Client: An arginine juts from a helix of my target, a bacterial 2Fe-2S ferredoxin-type domain-containing protein, and meets two aspartates on my minibinder.

The target sequence is: MRVEPLGIEVDAPRGETVMGAFESAGYFWPVGCARNGECTNCAMDVISGIGRLSGMGRYERQNLLRQRGPRSVEDPRLRLACQARVEGDAVVYKLGVRPL

The starting binder is: SDFERLKRQAIRLLLGGQVREAIRLFTRDFEKIVLKFERRIRGLSKKEKREELKKFQRQKNRMVEDIREDSGEREAAIEMEEQAQLLIEAHLQ

Structure prediction before any mutation:
């Protein structure tokens, strides 16, 4: 699993959230209130490997719809890193990911 | 609204190819919005400030998503979102 633009690469165990995988590897992932996806500040763009992340669940969809509107849930590149789980290798884009 | 005017200006500049100017003016003008909001909530309880901040964050999220979708400048909108969040944290912490 790699995050741009910094090119940080981590081993991401299957079933972990994208954010959780980077946090376990010692990196700060920008988040909002409660770290539960309600504010969508953990949002990331998927550069490659959309099909190697879990499908968007109802909770993630509802938060995106509420916070960003219907066009956000129709964009397959836009995912919440605190909700999307790793199913294989992927490359994502998120400003502000940095070492702890 | 302040958010609507800011959004329309950002989109207009991005569609015109003025990416650096769009980000600069967005950052400057969003800070004014944050400061105005901070003054507006100053006398509220902690619970009320939390609720007002949730509403403010939603307005910011909707604005940034609209800029992303309507300008075609995805990377610029992402940078604007980062700048907006830094300003919120700096003033409304």

Consultant: That is target R71, paired with binder D66 and D70. The binder's third helix lies against this arginine-rich stretch, while its fourth reaches target D45, Y93 and L95. Every structure and binding effect here is predicted by computation, not measured in a laboratory. Each trial is compared with the parent sequence, meaning the best design so far.

Client: The first trial is D70N, at one of the aspartates that form salt bridges with target R71. What happens?

Consultant: Predicted binding is reduced, and the variant has no reliable bound structure. Asparagine is about the same size as aspartate but neutral, which suggests that the negative charge matters here. D70 stays.

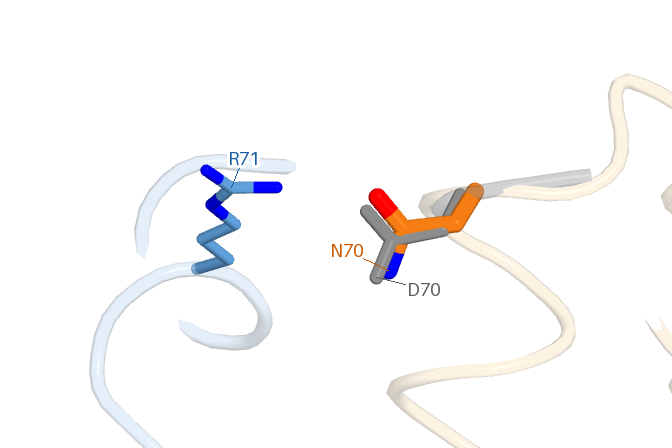
Binder edit D70N is shown beside target R71, with the old side chain gray, the new one orange and target residues blue. Dashes in these pictures mark polar contacts in a single prediction; only those that persist from model to model count as bonds in the text.

Client: D66Y replaces the other salt-bridge partner of target R71. How does that fare?

Consultant: It is predicted to diminish binding, so it is dropped. Where the tyrosine would sit is uncertain. This parent sequence probably relies on both aspartates to hold the arginine.

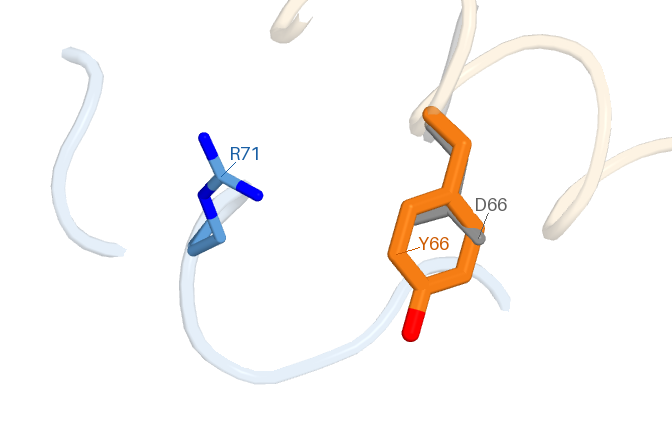
The D66Y edit appears with target R71.

Client: What about N61V? In the third helix, N61 hydrogen bonds to target T40, Q67 and the backbone of C39, and rests against target Q67 and R68.

Consultant: This variant is expected to be a much weaker binder, with no trustworthy placement on the target. A valine side chain cannot make hydrogen bonds, so it likely undoes a network linking the binder to both a loop and a helix of the target. N61 is kept.

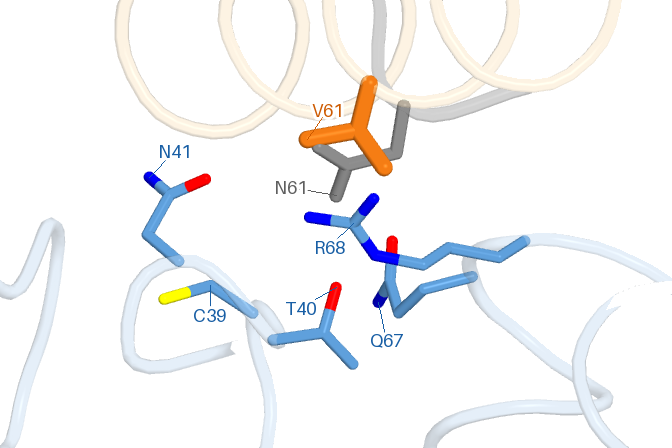
N61V is shown among target C39, T40, N41, Q67 and R68.

Client: E65D shortens a third-helix glutamate that lies against target R68 and S72. What is the effect?

Consultant: The edit is predicted to be severely damaging and is discarded. No dependable complex emerges to explain why. Since the charge is the same, the cause may be a carboxylate held too near the backbone, or aspartate's poorer fit in helices.

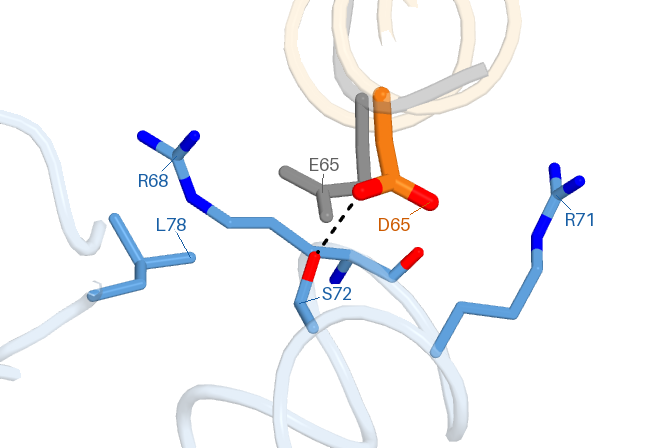
Target R68, R71, S72 and L78 surround the E65D edit.

Client: One turn along, binder E69 touches target R71 and sits near the like charge of target D75. What does E69L do?

Consultant: Predicted binding is essentially unchanged, and the parent sequence stands. Leucine still leans on target R71 and has no charge to repel D75. Apparently, removing that repulsion is not enough by itself.

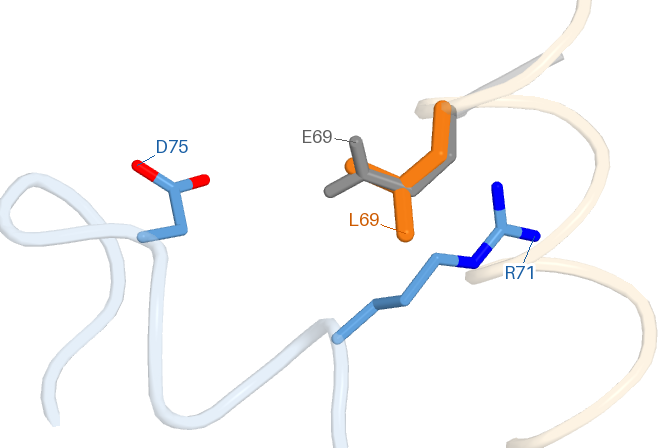
E69L is drawn with target R71 and D75.

Client: And R58N? This third-helix arginine contacts target Q67, close to the positive charge of target R66.

Consultant: Predicted binding is sharply reduced, so R58 remains. The variant's position on the target is unresolved. The long side chain's contact with target Q67 may be worth more than any repulsion costs, and asparagine may also make the helix less stable.

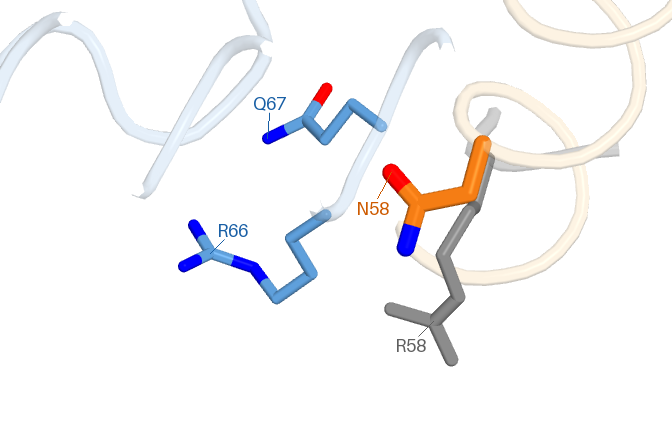
R58N is shown next to target R66 and Q67.

Client: D70R reverses the charge of an aspartate paired with target R71. How does it compare?

Consultant: It is predicted to diminish binding greatly and is not kept. No clear bound arrangement appears, but the result fits D70N: removing the attraction seems costly, and setting a positive charge against target R71 costlier still.

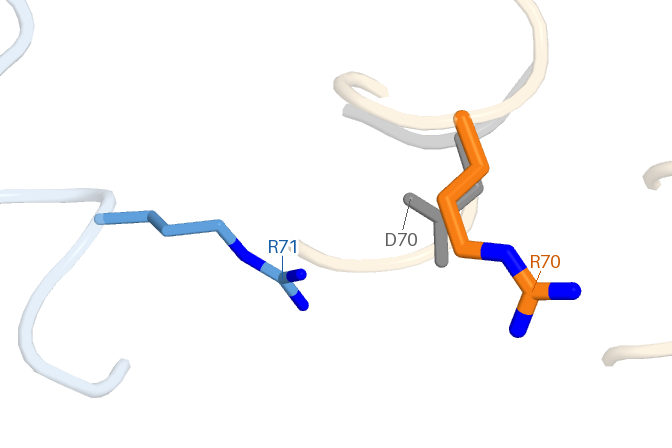
The D70R edit is drawn with target R71.

Client: In the fourth helix, E79 only grazes target L95. What comes of E79R?

Consultant: It is predicted to be tolerated, without a gain, so E79 stays. Arginine brushes target L95 just as lightly, and the position is probably too peripheral for its charge to count.

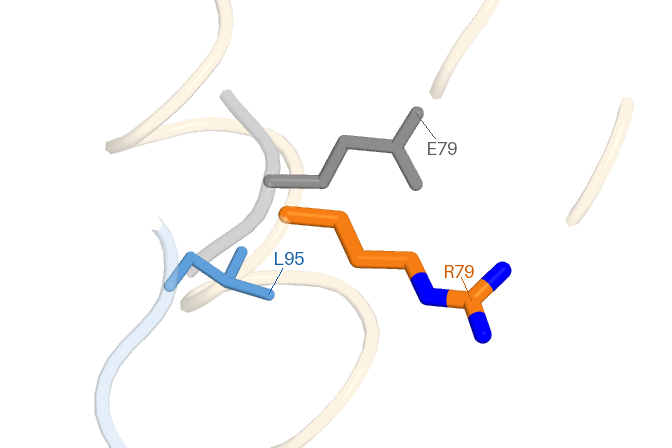
E79R appears near target L95.

Client: E69Y returns to the glutamate lying against target R71 and near target D75. What is the prediction?

Consultant: It is predicted to boost binding, and this variant becomes the parent sequence. Tyrosine lies against target R71, S72 and D75 and hydrogen bonds to D75. That broad, polar-tipped contact plausibly supplies what leucine lacks. Nearby, binder E65 trades its contact with target S72 for a salt bridge to R71 and a hydrogen bond to the G69 backbone, while binder Q85 loses its hydrogen bond to target N41.

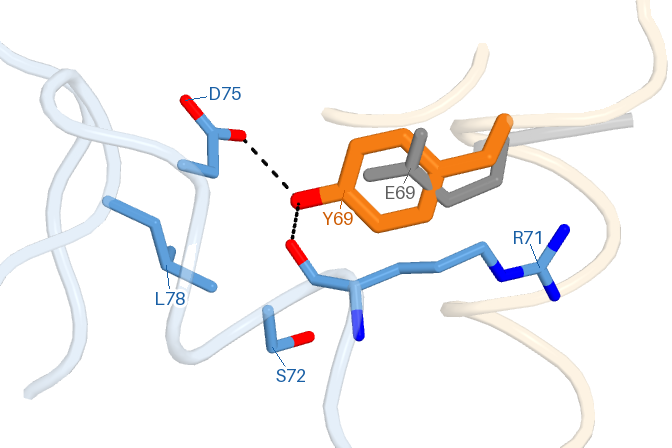
E69Y is shown with target R71, S72, D75 and L78.

Client: Then Y69R swaps that ring, with its contacts to target R71, S72 and D75, for a positive side chain. What follows?

Consultant: The variant is expected to be a weaker binder, so Y69 is retained. Arginine forms a salt bridge with target D75 and still touches R71, but no longer S72, and binder E65 loses its new bonds. The ring's fit seems more valuable than a charge pair made so close to a target arginine.

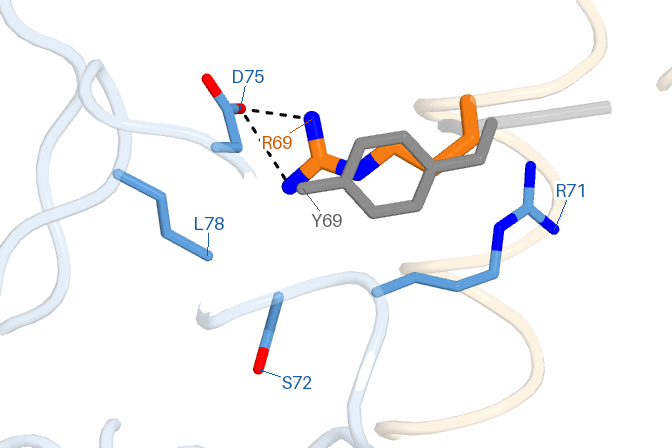
Target R71, S72, D75 and L78 frame the Y69R edit.

Client: How about E89S, late in the fourth helix, where the glutamate just skims target P30?

Consultant: Predicted binding is about the same, and the edit is not carried forward. Serine makes no lasting contact with the target, so the original touch likely contributes little.

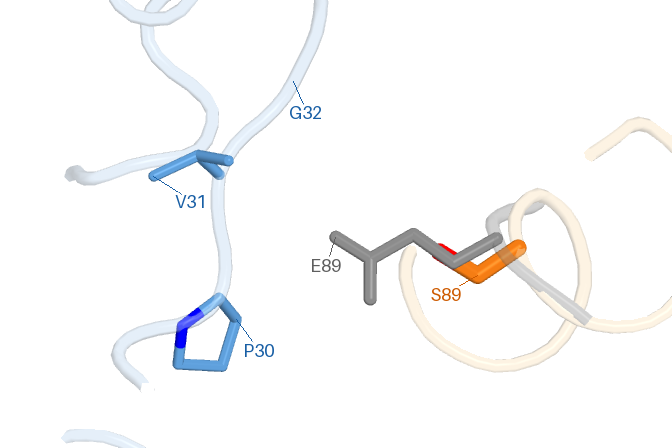
E89S is drawn with target P30, V31 and G32.

Client: Binder E65 now rests on target R68 and G69, bonds to the G69 backbone and pairs with R71. What does E65W do?

Consultant: It is predicted to be highly damaging, and the parent sequence holds. The complex cannot be placed with confidence. Tryptophan gives up the salt bridge and is probably too bulky for a position so close to the target's backbone.

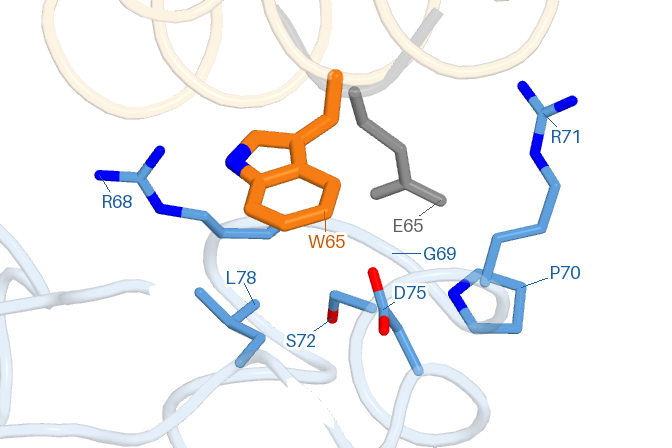
E65W is shown amid target R68, G69, P70, R71 and S72.

Client: Next is E79M. In this parent sequence, E79 has no consistent contact with the target.

Consultant: Predicted binding is effectively unchanged, so E79 again remains. Methionine makes only glancing contact with target L95. Taken with E79R, this suggests that neither a positive nor a hydrophobic side chain finds much to engage here.

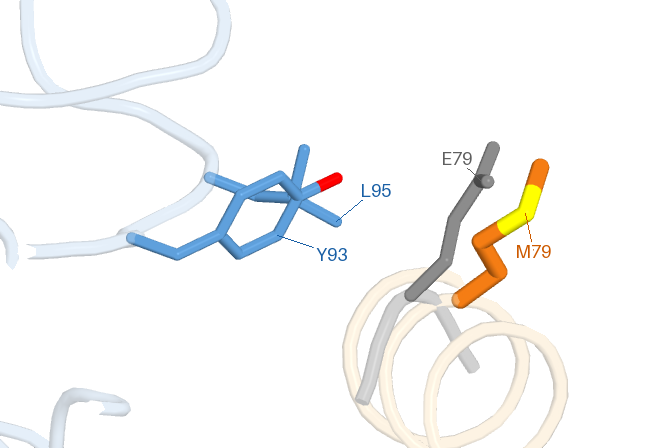
E79M appears with target Y93 and L95.

Client: Binder E75, in the fourth helix, forms a salt bridge with target R77. What happens with E75R?

Consultant: Predicted binding is greatly improved, and the edit joins E69Y in the parent sequence. The arginine lies against target Y93, while binder E65 leaves target G69 and R71 to pair with target R68. Arginine's long chain and flat, charged tip suit aromatic rings, so the new contact may outweigh the lost bridge, though the rearrangement could also contribute.

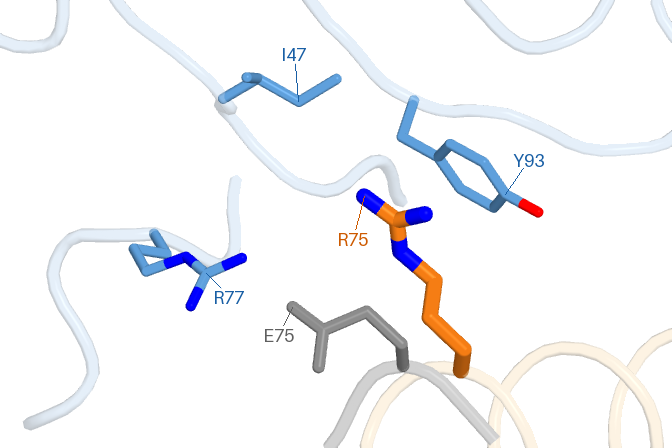
E75R is shown with target I47, R77 and Y93.

Client: Q57E puts a charge on a third-helix residue that lightly brushes target N41. Does it matter?

Consultant: The edit is predicted to be tolerated but neutral, and Q57 is kept. Glutamate makes the same faint contact, presumably too slight for the charge to register.

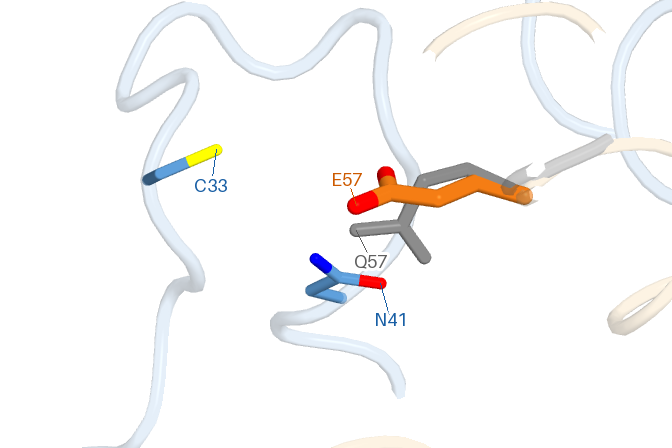
Q57E is drawn near target C33 and N41.

Client: Binder E65 currently lies against target R68, forms a salt bridge with it and hydrogen bonds to target S72. What about E65S?

Consultant: It is predicted to be advantageous and enters the parent sequence. Serine keeps the bond to target S72, still touches target R68 and gains a hydrogen bond to its backbone. Binder R62 also picks up target Q67, and binder R68 is no longer close to target R68. A small, neutral hydroxyl likely suits this spot, since it can donate a hydrogen bond that aspartate cannot and lacks tryptophan's bulk, although those edits come from different parent sequences.

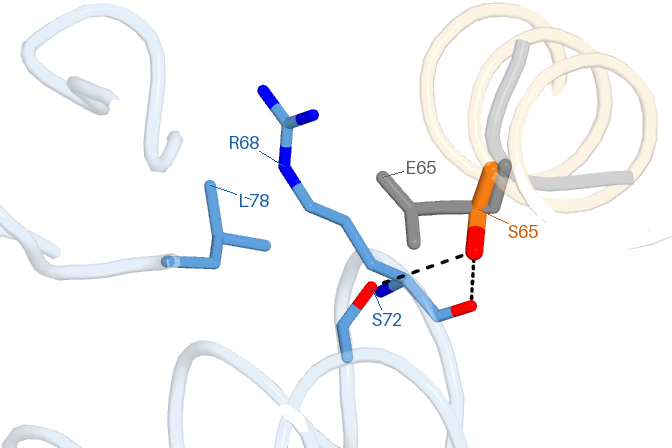
E65S is shown beside target R68, S72 and L78.

Client: D66Y comes up again on this parent sequence, where D66 still pairs with target R71. What is the outcome?

Consultant: This time predicted binding is roughly unchanged, and D66 stays. Tyrosine scarcely reaches target R71. The three accepted edits may together secure the interface enough to spare this salt bridge, but none can be singled out.

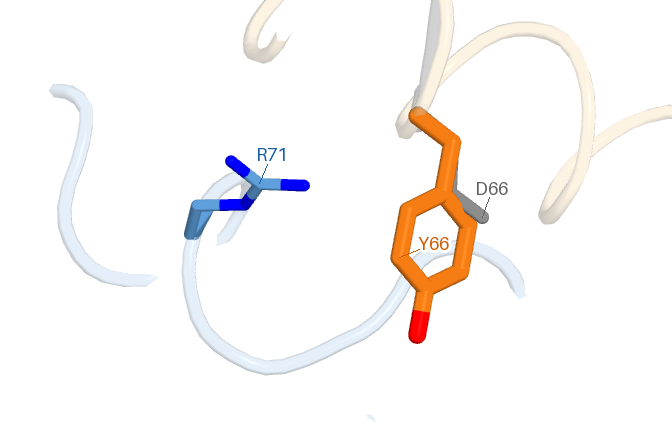
D66Y is drawn alongside target R71.

Client: And E81K, at the fourth-helix glutamate that forms a salt bridge with target R68?

Consultant: That variant is expected to be a far weaker binder and is set aside. It yields no convincing bound structure. Lysine would face target R68 with a like charge, probably turning attraction into repulsion.

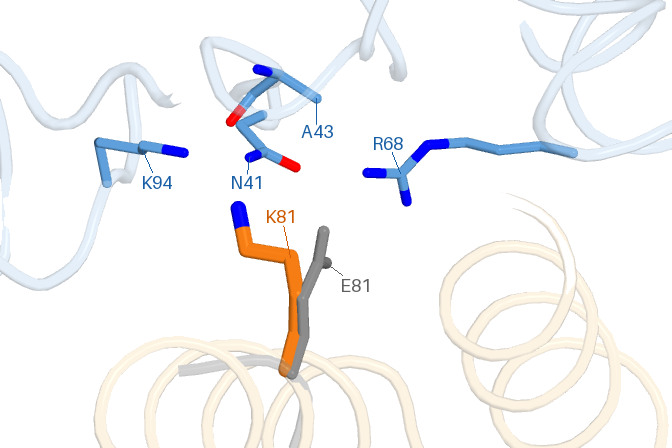
E81K, laid onto the earlier design's pose, is shown with target N41, A43, R68 and K94.

Client: Which design is best overall?

Consultant: The one carrying E65S, E69Y and E75R, which is expected to be a much stronger binder than the start and has a confidently modelled interface.

Its sequence is: SDFERLKRQAIRLLLGGQVREAIRLFTRDFEKIVLKFERRIRGLSKKEKREELKKFQRQKNRMVSDIRYDSGERRAAIEMEEQAQLLIEAHLQ

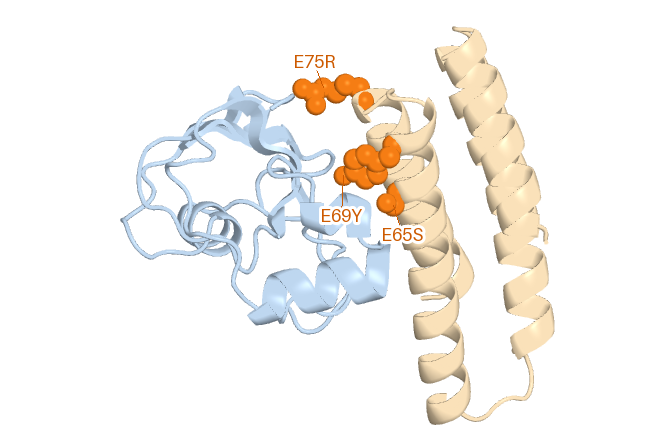
The whole final complex is shown with the target pale blue, the binder pale orange and the side chains that differ from the start as orange spheres.

Client: So what does this target want from a binder?

Consultant: The predictions favor acidic side chains at binder positions 70 and 81, facing target R71 and R68. A second acid for target R71, at position 66, matters in the starting design but appears dispensable later. They also favor the hydrogen-bonding asparagine at 61, the long arginine at 58 against target Q67, a small hydroxyl at 65, a tyrosine at 69 spanning target R71, S72 and D75, and an arginine at 75 against target Y93. Binder R68 and R74 pair with target D45, and binder I78 covers target Y93 and L95, though no trial tests them.

The predictions argue against positive charge at 70 or 81, a neutral amide at 70, valine at 61, asparagine at 58, and aspartate or tryptophan at 65. The edits at the edge positions 57, 79 and 89 make little difference. A salt bridge alone is a poor guide here, because at 65, 69 and 75 the favored side chain outranks one that forms a bridge, apparently through closer fit or better-placed hydrogen bonds.